Supplementary Note: Side-chain swaps in a 63-residue minibinder against a DUF2147 domain-containing protein

The target was a DUF2147 domain-containing protein from Arcobacteraceae; the sequence shown may be one domain of it.

Target sequence: MKKLILYIFINLLTISSIYASNTNIKQARVIGVFDKDGNGENVQHIRKTKADYNGICFTKIVVIGDFYHTKPIVYIGKSKGIFQKQEPVYNKYKIKIGTILIYKHFNVSKGYVKITLDNKLFDYRVFVK

Starting binder sequence, the first baseline: MLVWKKGEYEVWAMGGTLYLYRRLPGDDELFTVLMERPIPGDVSLAEATREFVREVKRRYLPQ

The two are predicted to dock like this:
Amino acid sequence: MKKLILYIFINLLTISSIYASNTNIKQARVIGVFDKDGNGENVQHIRKTKADYNGICFTKIVVIGDFYHTKPIVYIGKSKGIFQKQEPVYNKYKIKIGTILIYKHFNVSKGYVKITLDNKLFDYRVFVK
Amino acid sequence: MLVWKKGEYEVWAMGGTLYLYRRLPGDDELFTVLMERPIPGDVSLAEATREFVREVKRRYLPQ
């Protein structure tokens, strides 16, 4: 067997491993909760919403770091969020360092906003009434 | 470079393009981009900035 073929195969495995592990989320947190009409609240510094969000509502999530193929999973109680859109997030030097994600939730009654990816818990702070 | 600022809004000129950034509520260090416009080659930065800021005020600072 040619040593060149083995070398190429080893390099392909290395590239694939690097690419697959290139997700590096440093933090993810809920920053907003909104109803279907766009009325809502900034939840960055609170532990419980002031309003009720029964039925259909949206979560706005900020993620610092990188993800490629799999987005964070977001729940409000038992209501799994459905990804809607994303926008880049920039630091004060106007360098992209993250992403804002919007999720739609159906049949919301109450519960914590929980953000996970790859079995890691990133946020579980905010209770939606 | 920063060329205009009001409240949570900042306008920057970078790479021949004007950008409107908005600071995330409750976070002084994170921004999103709301508008971007290349500067025409026959228009000064000052002139392009005035027109861009006029549109920013119309869209995001109504009165």
């Amino acid at each position: 067997m040619k040593k060149l073929i083995l070398y190429i195969f080893i390099n392909l495995l290395t590239i694939s491993s690097i690419y697959a592990s290139n997700t590096n989320i440093k933090q993810a947190r809920v920053i907003g909760v909104f109803d279907k009409d766009g009325n809502g609240e900034n939840v960055q510094h609170i532990r419980k919403t002031k309003a009720d969000y029964n039925g259909i509502c949206f979560t706005k999530i900020v993620v610092i770091g990188d993800f490629y193929h799999t987005k964070p999973i977001v729940y409000i109680g038992k209501s799994k969020g459905i990804f809607q859109k994303q926008e880049p997030v920039y630091n004060k030097y106007k360098i992209k360092i993250g992403t804002i994600l919007i999720y739609k939730h159906f049949n919301v009654s109450k519960g914590y906003v929980k953000i996970t990816l790859d079995n890691k818990l990133f946020d579980y702070r905010v209770f939606v009434k | 470079m920063l060329v205009w600022k009001k409240g949570e809004y900042e306008v920057w000129a970078m790479g021949g393009t004007l950008y409107l950034y908005r600071r995330l509520p409750g976070d002084d260090e994170l921004f999103t981009v709301l508008m971007e416009r290349p500067i025409p080659g026959d228009v000064s930065l000052a002139e392009a900035t005035r027109e861009f800021v006029r549109e920013v005020k119309r869209r995001y600072l109504p009165q």

Every structure and every binding outcome described here was computed by a structure prediction model; none was measured.

1. The first design carried Leu24Asn + Asp27Glu + Glu29Gly + Phe31Val and was far less likely to bind, by the model. In the baseline, binder loop residue Leu24 packed on target Ile100, and loop residue Glu29 paired backbone to backbone with target Lys92. Phe31, on the fourth strand, made a similar backbone pairing with target Tyr90 and packed on target Asn91, Lys92 and Lys94. Asp27 had no steady contact. With the swaps, the model found no placement it trusted. Valine's smaller side chain probably covered less of the target than phenylalanine's, but the four effects could not be separated. The baseline stayed as it was.

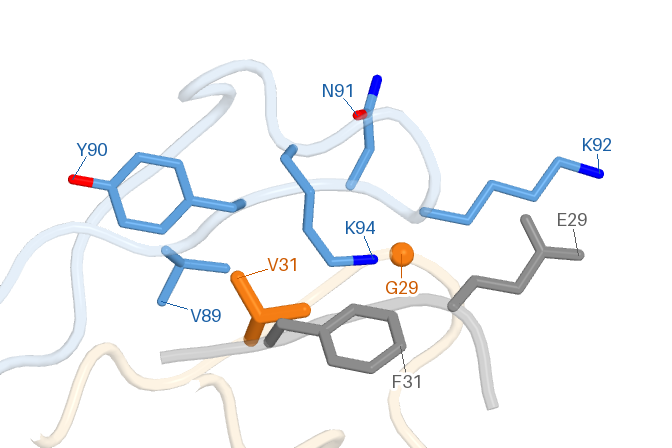
Close-up of Phe31Val and Glu29Gly, with the variant laid onto the earlier design's pose: old side chains gray, new ones orange, and target residues Val89, Tyr90, Asn91, Lys92 and Lys94 blue. Dashes in these pictures mark polar contacts in a single prediction; some don't hold up in repeat predictions, and the text doesn't count them.

2. Tyr21Arg + Asp27Asn + Glu29Tyr + Leu30Asn made a far poorer predicted binder. Tyr21, on the binder's third strand, had packed on target Tyr90 and Lys94, while loop residue Leu30 had sat against target Ile64, Val89 and Ile97. Glu29 had supplied its backbone bond to target Lys92, and Asp27 again had no steady partner. None of these contacts could be traced in the new design, which lacked a reliable pose. Arg21 may have been repelled by the like charge of target Lys94. The swaps were dropped.

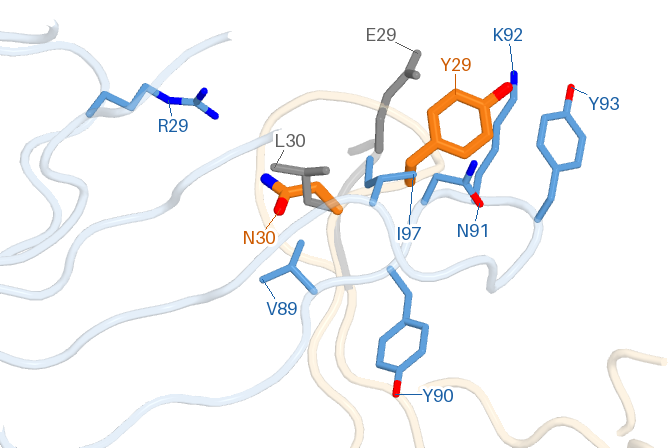
Close-up of Glu29Tyr and Leu30Asn, with the variant laid onto the earlier design's pose, near target residues Arg29, Val89, Tyr90, Asn91, Lys92, Tyr93 and Ile97.

3. With Asp27Val + Leu30Ala, predicted binding was greatly reduced. Leu30 had filled a hydrophobic patch formed by target Ile64, Val89 and Ile97, whereas Asp27 had touched nothing steadily. The model could not place the new design with confidence. Alanine is much smaller than leucine and likely left part of that patch uncovered, though a contribution from Val27 could not be excluded. The baseline did not change.

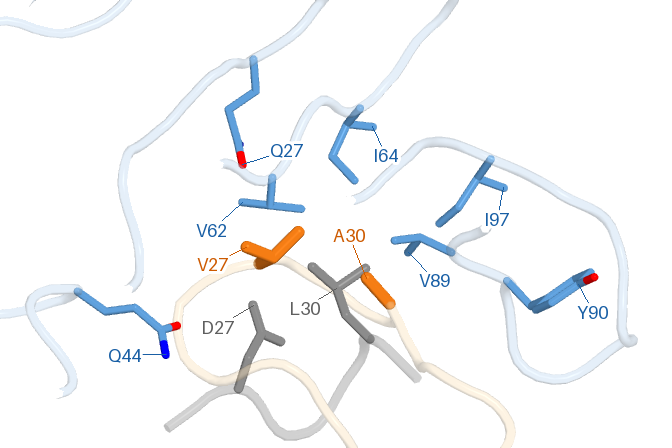
Close-up of Leu30Ala and Asp27Val, with target residues Gln27, Gln44, Val62, Ile64, Val89, Tyr90 and Ile97.

4. Tyr21Gln + Glu29Val + Leu30Val + Phe31Val gave a design predicted to bind far more weakly. The swaps covered the aromatic contact of Tyr21 with target Tyr90 and Lys94, the backbone bond of Glu29 to target Lys92, the hydrophobic packing of Leu30, and the packing and backbone pairing of Phe31. No dependable interface was predicted afterwards. Gln21 has no aromatic ring to replace tyrosine's, a plausible part of the loss. None of the four was kept.

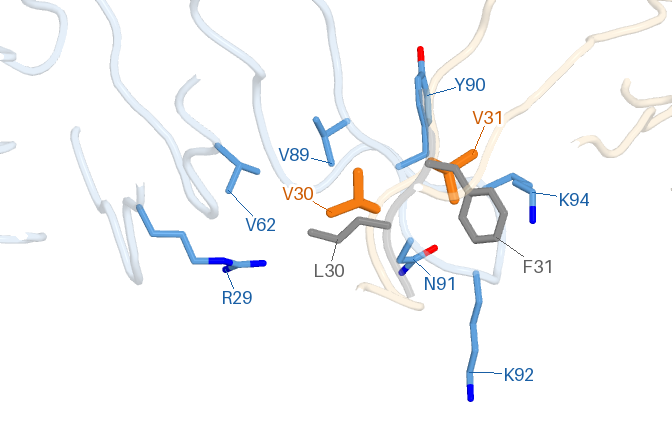
Close-up of Phe31Val and Leu30Val, with the variant laid onto the earlier design's pose, near target residues Arg29, Val62, Val89, Tyr90, Asn91, Lys92 and Lys94.

5. The next design, Glu10Lys + Tyr21Trp, was far less likely to bind, by the model. Glu10, on the binder's second strand, had formed a salt bridge with target Lys94, the same lysine that Tyr21 packed on alongside target Tyr90. The predicted pose was too uncertain to show new contacts. Lys10 put a positive charge where a negative one had met target Lys94, so repulsion is a reasonable inference. The effect of Trp21 remained unresolved, and the baseline was retained.

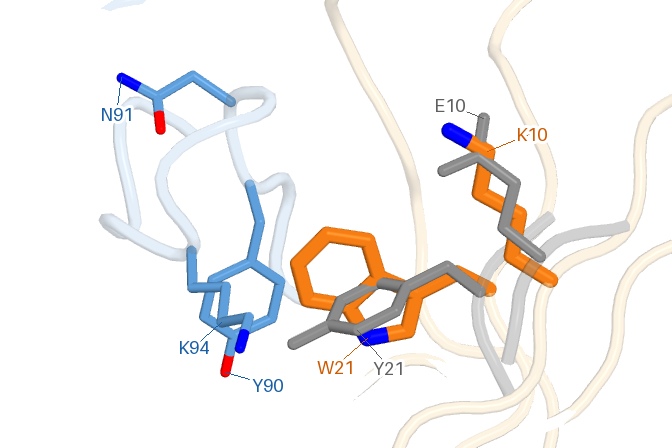
Close-up of Tyr21Trp and Glu10Lys, with target residues Tyr90, Asn91 and Lys94.

6. Leu30Val + Phe31Val, two swaps also present in design 4, made a far poorer predicted binder. Here they were tried without changes at positions 21 and 29, so the pair was enough for a large predicted loss. Leu30 had packed on target Ile64, Val89 and Ile97, and Phe31 on target Asn91, Lys92 and Lys94; the model settled on no trustworthy replacement for either. Both valines are smaller than the residues they replaced and probably buried less surface. The baseline carried on unaltered.

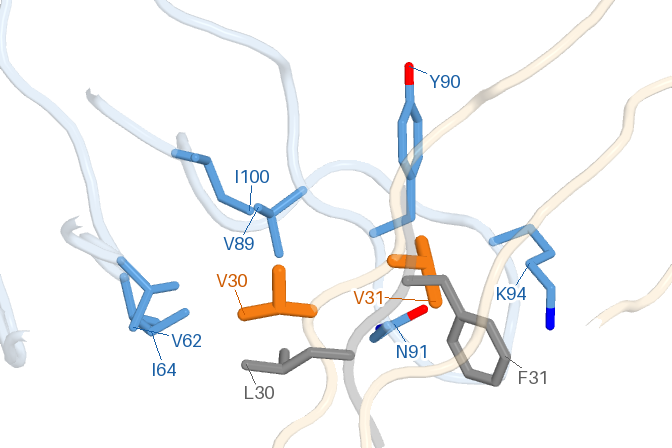
Close-up of Phe31Val and Leu30Val, with the variant laid onto the earlier design's pose, near target residues Val62, Ile64, Val89, Tyr90, Asn91, Lys94 and Ile100.

7. For Trp12Gln + Leu30Trp, predicted binding was again greatly reduced. Trp12, on the second strand, had packed on target Lys94, and Leu30 had occupied the patch of target Ile64, Val89 and Ile97. The model gave no firm pose for the pair. Trp30 may have been too bulky for a site that held leucine, but the loss of Trp12 could equally have mattered. Neither swap was adopted.

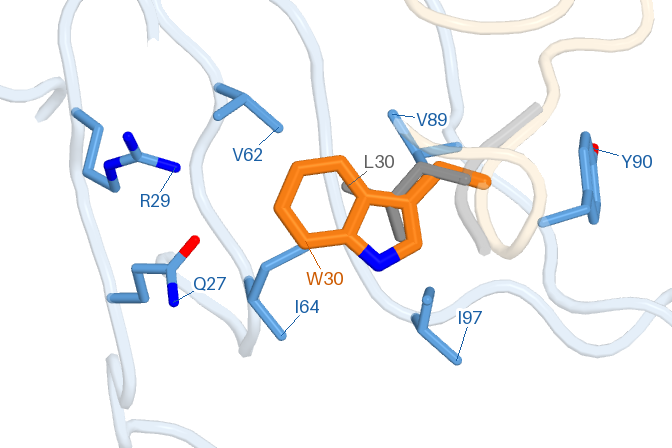
Close-up of Leu30Trp, with target residues Gln27, Arg29, Val62, Ile64, Val89, Tyr90 and Ile97.

8. Tyr21Phe + Glu29Asp was a better predicted binder. Phe21 still packed on target Tyr90 and Lys94, as Tyr21 had. At position 29, the backbone bond to target Lys92 gave way to light contact with target Tyr90, Asn91 and Lys92. Phenylalanine keeps the aromatic ring and loses only the hydroxyl, which may explain why the packing survived. The contacts did not show which swap brought the gain. Both were carried into the new baseline.

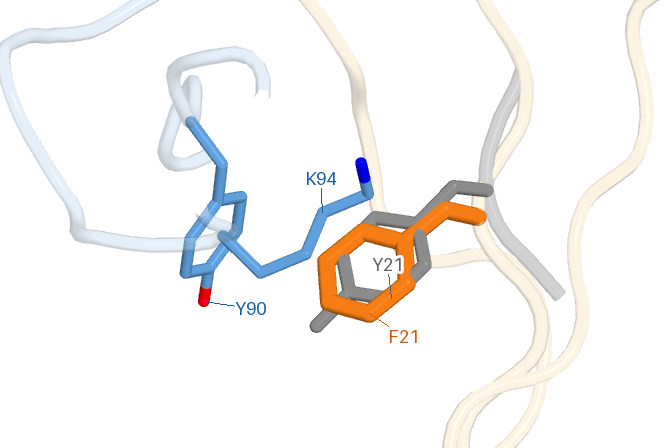
Close-up of Tyr21Phe, with target residues Tyr90 and Lys94.

9. Against this baseline, Phe21Tyr + Leu24Ile + Gly26Asn + Leu30Asn was predicted to bind far more weakly. Phe21 had packed on target Tyr90 and Lys94, Leu24 on target Ile100, and Leu30 on target Ile64, while loop residue Gly26 had only brushed target Asn42 and Gln44. A confident arrangement was missing once the swaps were made. Polar Asn30 was probably a poor match for hydrophobic Ile64, although the other three swaps may have contributed. The baseline held.

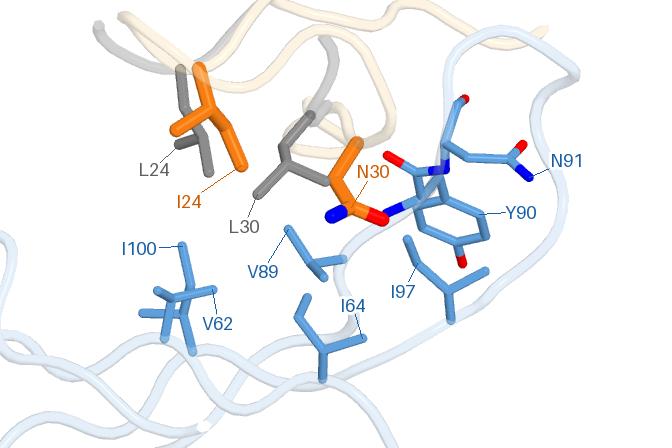
Close-up of Leu30Asn and Leu24Ile, with the variant laid onto the earlier design's pose, near target residues Val62, Ile64, Val89, Tyr90, Asn91, Ile97 and Ile100.

10. Leu20Ala + Leu24Val + Val33Glu + Glu47Ser left predicted binding essentially unchanged. Leu24's packing on target Ile100 became slight contact by Val24 with target Ile31, Val89 and Ile100. On the fourth strand, Val33 had packed on target Tyr90, which Glu33 only grazed. Binder Thr32 gained packing on target Glu87; positions 20 and 47 had no steady target contact before or after. These small gains and losses may have offset one another. The swaps were not carried forward.

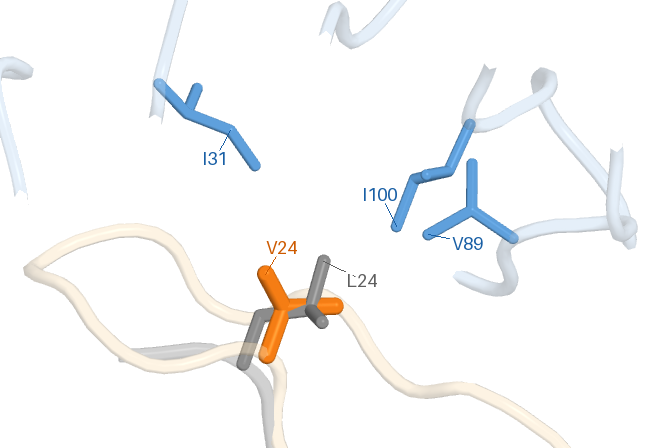
Close-up of Leu24Val, with target residues Ile31, Val89 and Ile100.

11. Phe21Leu + Pro25Ser + Asp29Ile + Leu30Phe was far less likely to bind, by the model. In the baseline, Phe21 packed on target Tyr90 and Lys94, and loop residue Pro25 gave a backbone hydrogen bond to target Gln44. Asp29 lightly touched target Tyr90, Asn91 and Lys92, and Leu30 packed on target Ile64. The prediction offered no reliable successor to these contacts. Leu21 is hydrophobic but not aromatic, which may have weakened its fit beside Tyr90. The baseline was kept.

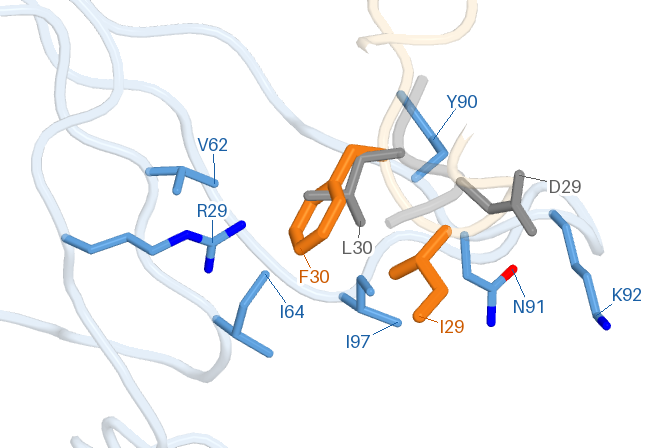
Close-up of Leu30Phe and Asp29Ile, with the variant laid onto the earlier design's pose, near target residues Arg29, Val62, Ile64, Tyr90, Asn91, Lys92 and Ile97.

12. Met14Trp + Gly26Gln + Asp27His + Asp28Glu made a far poorer predicted binder, this time with contacts that could be read. Met14, on the second strand, had packed on target Lys94; Trp14 had no steady contact. Gln26 packed on target Ile31 and Asn42 and hydrogen-bonded to target Lys60, and His27 packed on and hydrogen-bonded to target Gln44. However, Asp28's salt bridge with target Arg29 was lost, Glu28 making only faint contact with target Gln44 and His45. Pro25's bond to target Gln44 and Leu30's packing on target Ile64 also disappeared, while Thr32 gained packing on target Glu87. The new polar contacts apparently did not compensate. All four swaps were set aside.

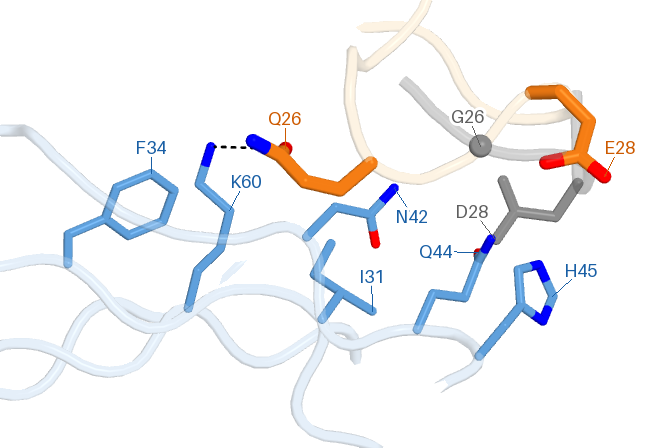
Close-up of Gly26Gln and Asp28Glu, with the old binder laid onto the new pose, near target residues Ile31, Phe34, Asn42, Gln44, His45 and Lys60.

13. Phe21Ile + Asp29Ser brought a large reduction in predicted binding. Phe21 had packed on target Tyr90 and Lys94, and Asp29 had made light contact with target Tyr90, Asn91 and Lys92. No pose was predicted firmly enough to compare. Isoleucine lacks the aromatic ring present in both earlier baselines, a likely but unproven cause, since Ser29 came with it. The baseline was unchanged.

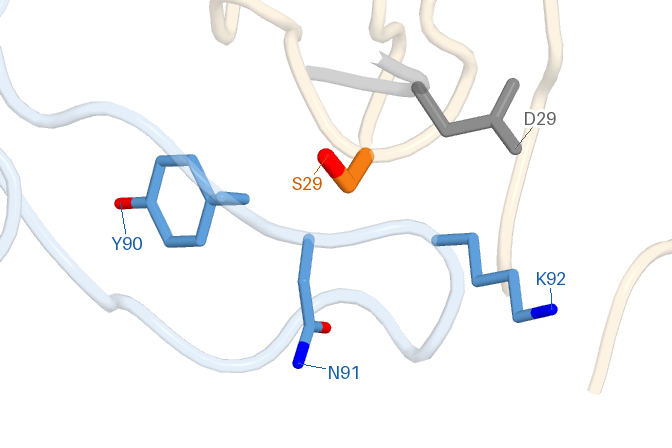
Close-up of Asp29Ser, with the variant laid onto the earlier design's pose, near target residues Tyr90, Asn91 and Lys92.

14. Tyr19Lys + Leu24Val + Arg37Met + Lys57Glu was more likely to bind, by the model. Only position 24 touched the target steadily beforehand: Leu24 packed on target Ile100, and Val24 instead lightly touched target Ile31, Val89 and Ile100. Thr32 gained packing on target Glu87. The same contact changes accompanied Leu24Val in design 10, where predicted binding did not move, so they do not explain this gain. Residues 19 and 37, on strands, and 57, on the helix, had no steady target contact in either design. All four swaps joined the baseline.

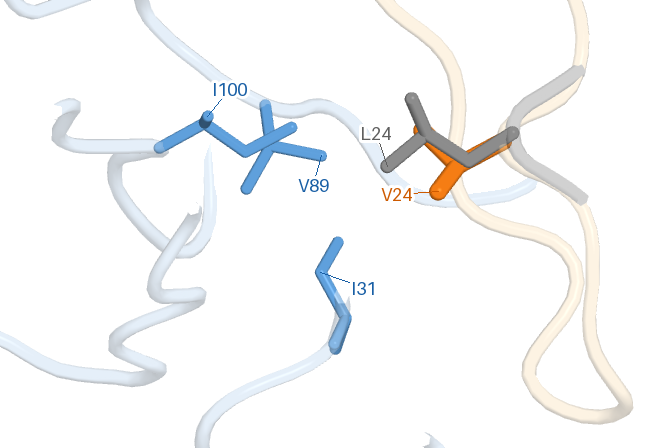
Close-up of Leu24Val, with target residues Ile31, Val89 and Ile100.

15. Asp27Glu + Asp28Pro + Val33Ala + Leu34Val was predicted to bind far more tightly. Asp27 had packed on target His45; Glu27 formed a salt bridge with target Arg29 and both packed on and hydrogen-bonded to target Gln44. Asp28 had held the salt bridge to Arg29 before, and Pro28 had no steady contact. Ala33 still packed on target Tyr90, position 34 remained without steady contact, and Phe31 lost its packing on target Asn91. Glutamate's longer acidic side chain may have suited position 27 better, but the four swaps were not tested apart. All were carried forward.

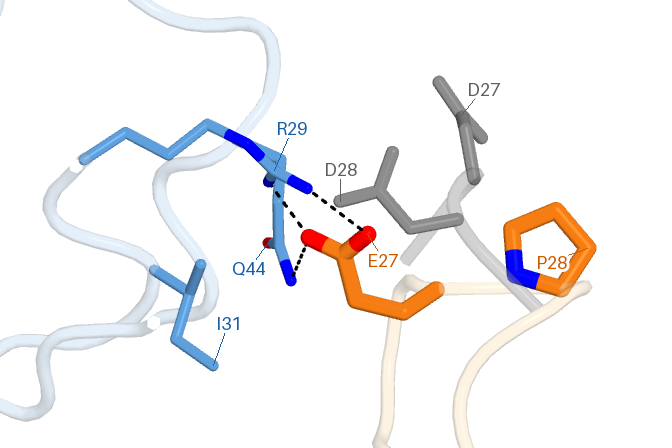
Close-up of Asp27Glu and Asp28Pro, with the old binder laid onto the new pose, near target residues Arg29, Ile31 and Gln44.

16. Pro25Ser + Glu27Ile + Phe31Asp + Thr32Tyr was a far poorer predicted binder. The baseline had Pro25's backbone bond to target Gln44, Glu27's contacts with target Arg29 and Gln44, Phe31's backbone pairing with target Tyr90 and packing on target Lys92 and Lys94, and Thr32's packing on target Glu87. The new design had no well-defined interface. Uncharged Ile27 could not have maintained the salt bridge with Arg29, one probable loss among several. The baseline remained in place.

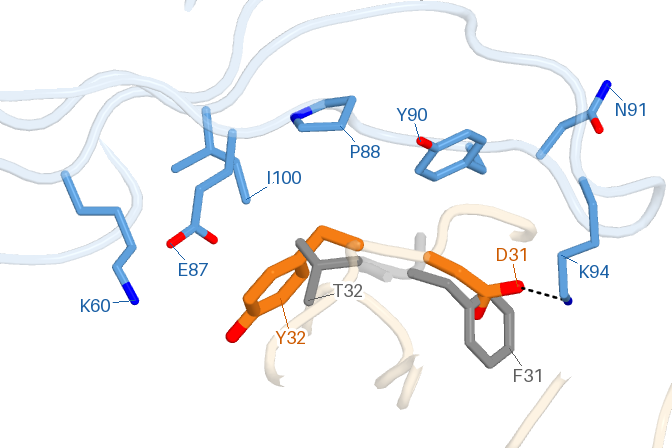
Close-up of Phe31Asp and Thr32Tyr, with target residues Lys60, Glu87, Pro88, Tyr90, Asn91, Lys94 and Ile100.

17. With Glu10Leu + Phe21Tyr + Glu27Asp + Leu30Met, the design was predicted to bind far more weakly. Glu10 had bridged to target Lys94, Phe21 had packed on target Tyr90 and Lys94, Glu27 had engaged target Arg29 and Gln44, and Leu30 had packed on target Val89. The model was unsure of the whole arrangement after the swaps. Leu10 has no charge with which to pair with Lys94, a plausible contributor, though the others could not be ruled out. No swap was retained.

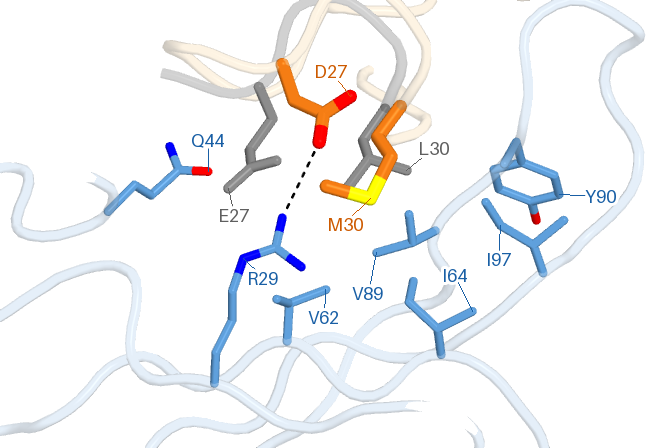
Close-up of Leu30Met and Glu27Asp, with target residues Arg29, Gln44, Val62, Ile64, Val89, Tyr90 and Ile97.

18. Trp12Glu + Met14Glu + Gly26His + Thr32Glu was far less likely to bind, by the model. Glu12 still packed on target Lys94 and added a salt bridge to it, but Glu14 lost Met14's packing on that lysine. His26 packed on target Asn42, where Gly26 had lightly touched target Gln44 and His45. Glu32 exchanged Thr32's packing on target Glu87 for a salt bridge with target Lys60. Leu30 gained packing on target Ile97, while Val24 lost its packing on target Ile100. The added charge pairs may not have repaid the lost packing, but the contacts alone do not account for so large a drop. The baseline stood.

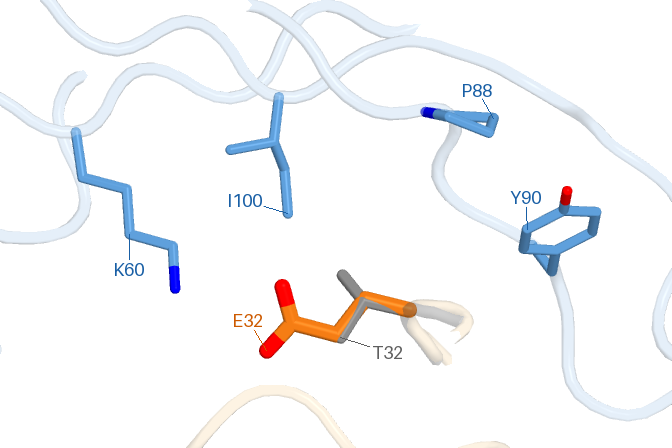
Close-up of Thr32Glu, with the old binder laid onto the new pose, near target residues Lys60, Pro88, Tyr90 and Ile100.

Design 15 was therefore the best overall, and was predicted to bind far more tightly than the starting binder.

Final binder sequence: MLVWKKGEYEVWAMGGTLKLFRRVPGEPDLFTAVMEMPIPGDVSLAEATREFVREVERRYLPQ

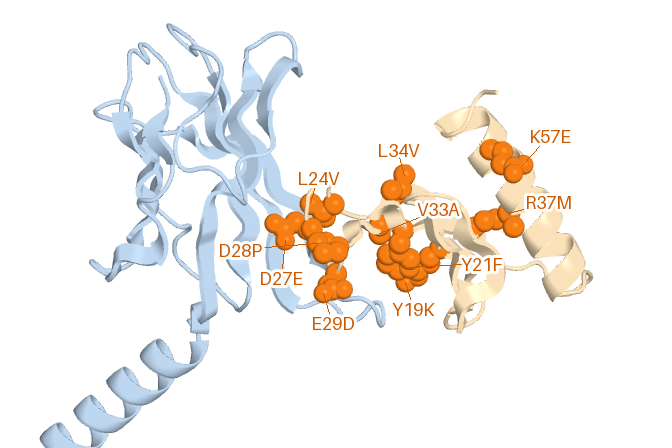
The whole final complex, with the target pale blue, the binder pale orange, and side chains that differ from the start shown as orange spheres.

What this target wants from a binder, according to the predictions, is a mix of hydrophobic packing and well-placed acidic charge. Around target Tyr90 and Lys94, they favored an aromatic residue at position 21, with phenylalanine in the best design, and phenylalanine at position 31. Position 30 favored leucine: smaller, larger and polar replacements all appeared in designs that fared far worse, though never alone. Glu10 suited target Lys94, and Trp12 and Met14 packed on the same lysine; designs that replaced any of the three did poorly, always with other swaps present.

In the loop, Glu27 was favored for its contacts with target Arg29 and Gln44, although glutamate there did not rescue design 1. Pro25 was best kept for its backbone bond to Gln44. Position 24 tolerated valine, position 29 accepted aspartate, and position 33 accepted alanine beside Tyr90. The predictions advise against positive charge facing Lys94, polar side chains in the hydrophobic patch at position 30, and trading established packing for new polar contacts. Because most swaps were tested in groups, these are preferences to examine one at a time, not settled rules.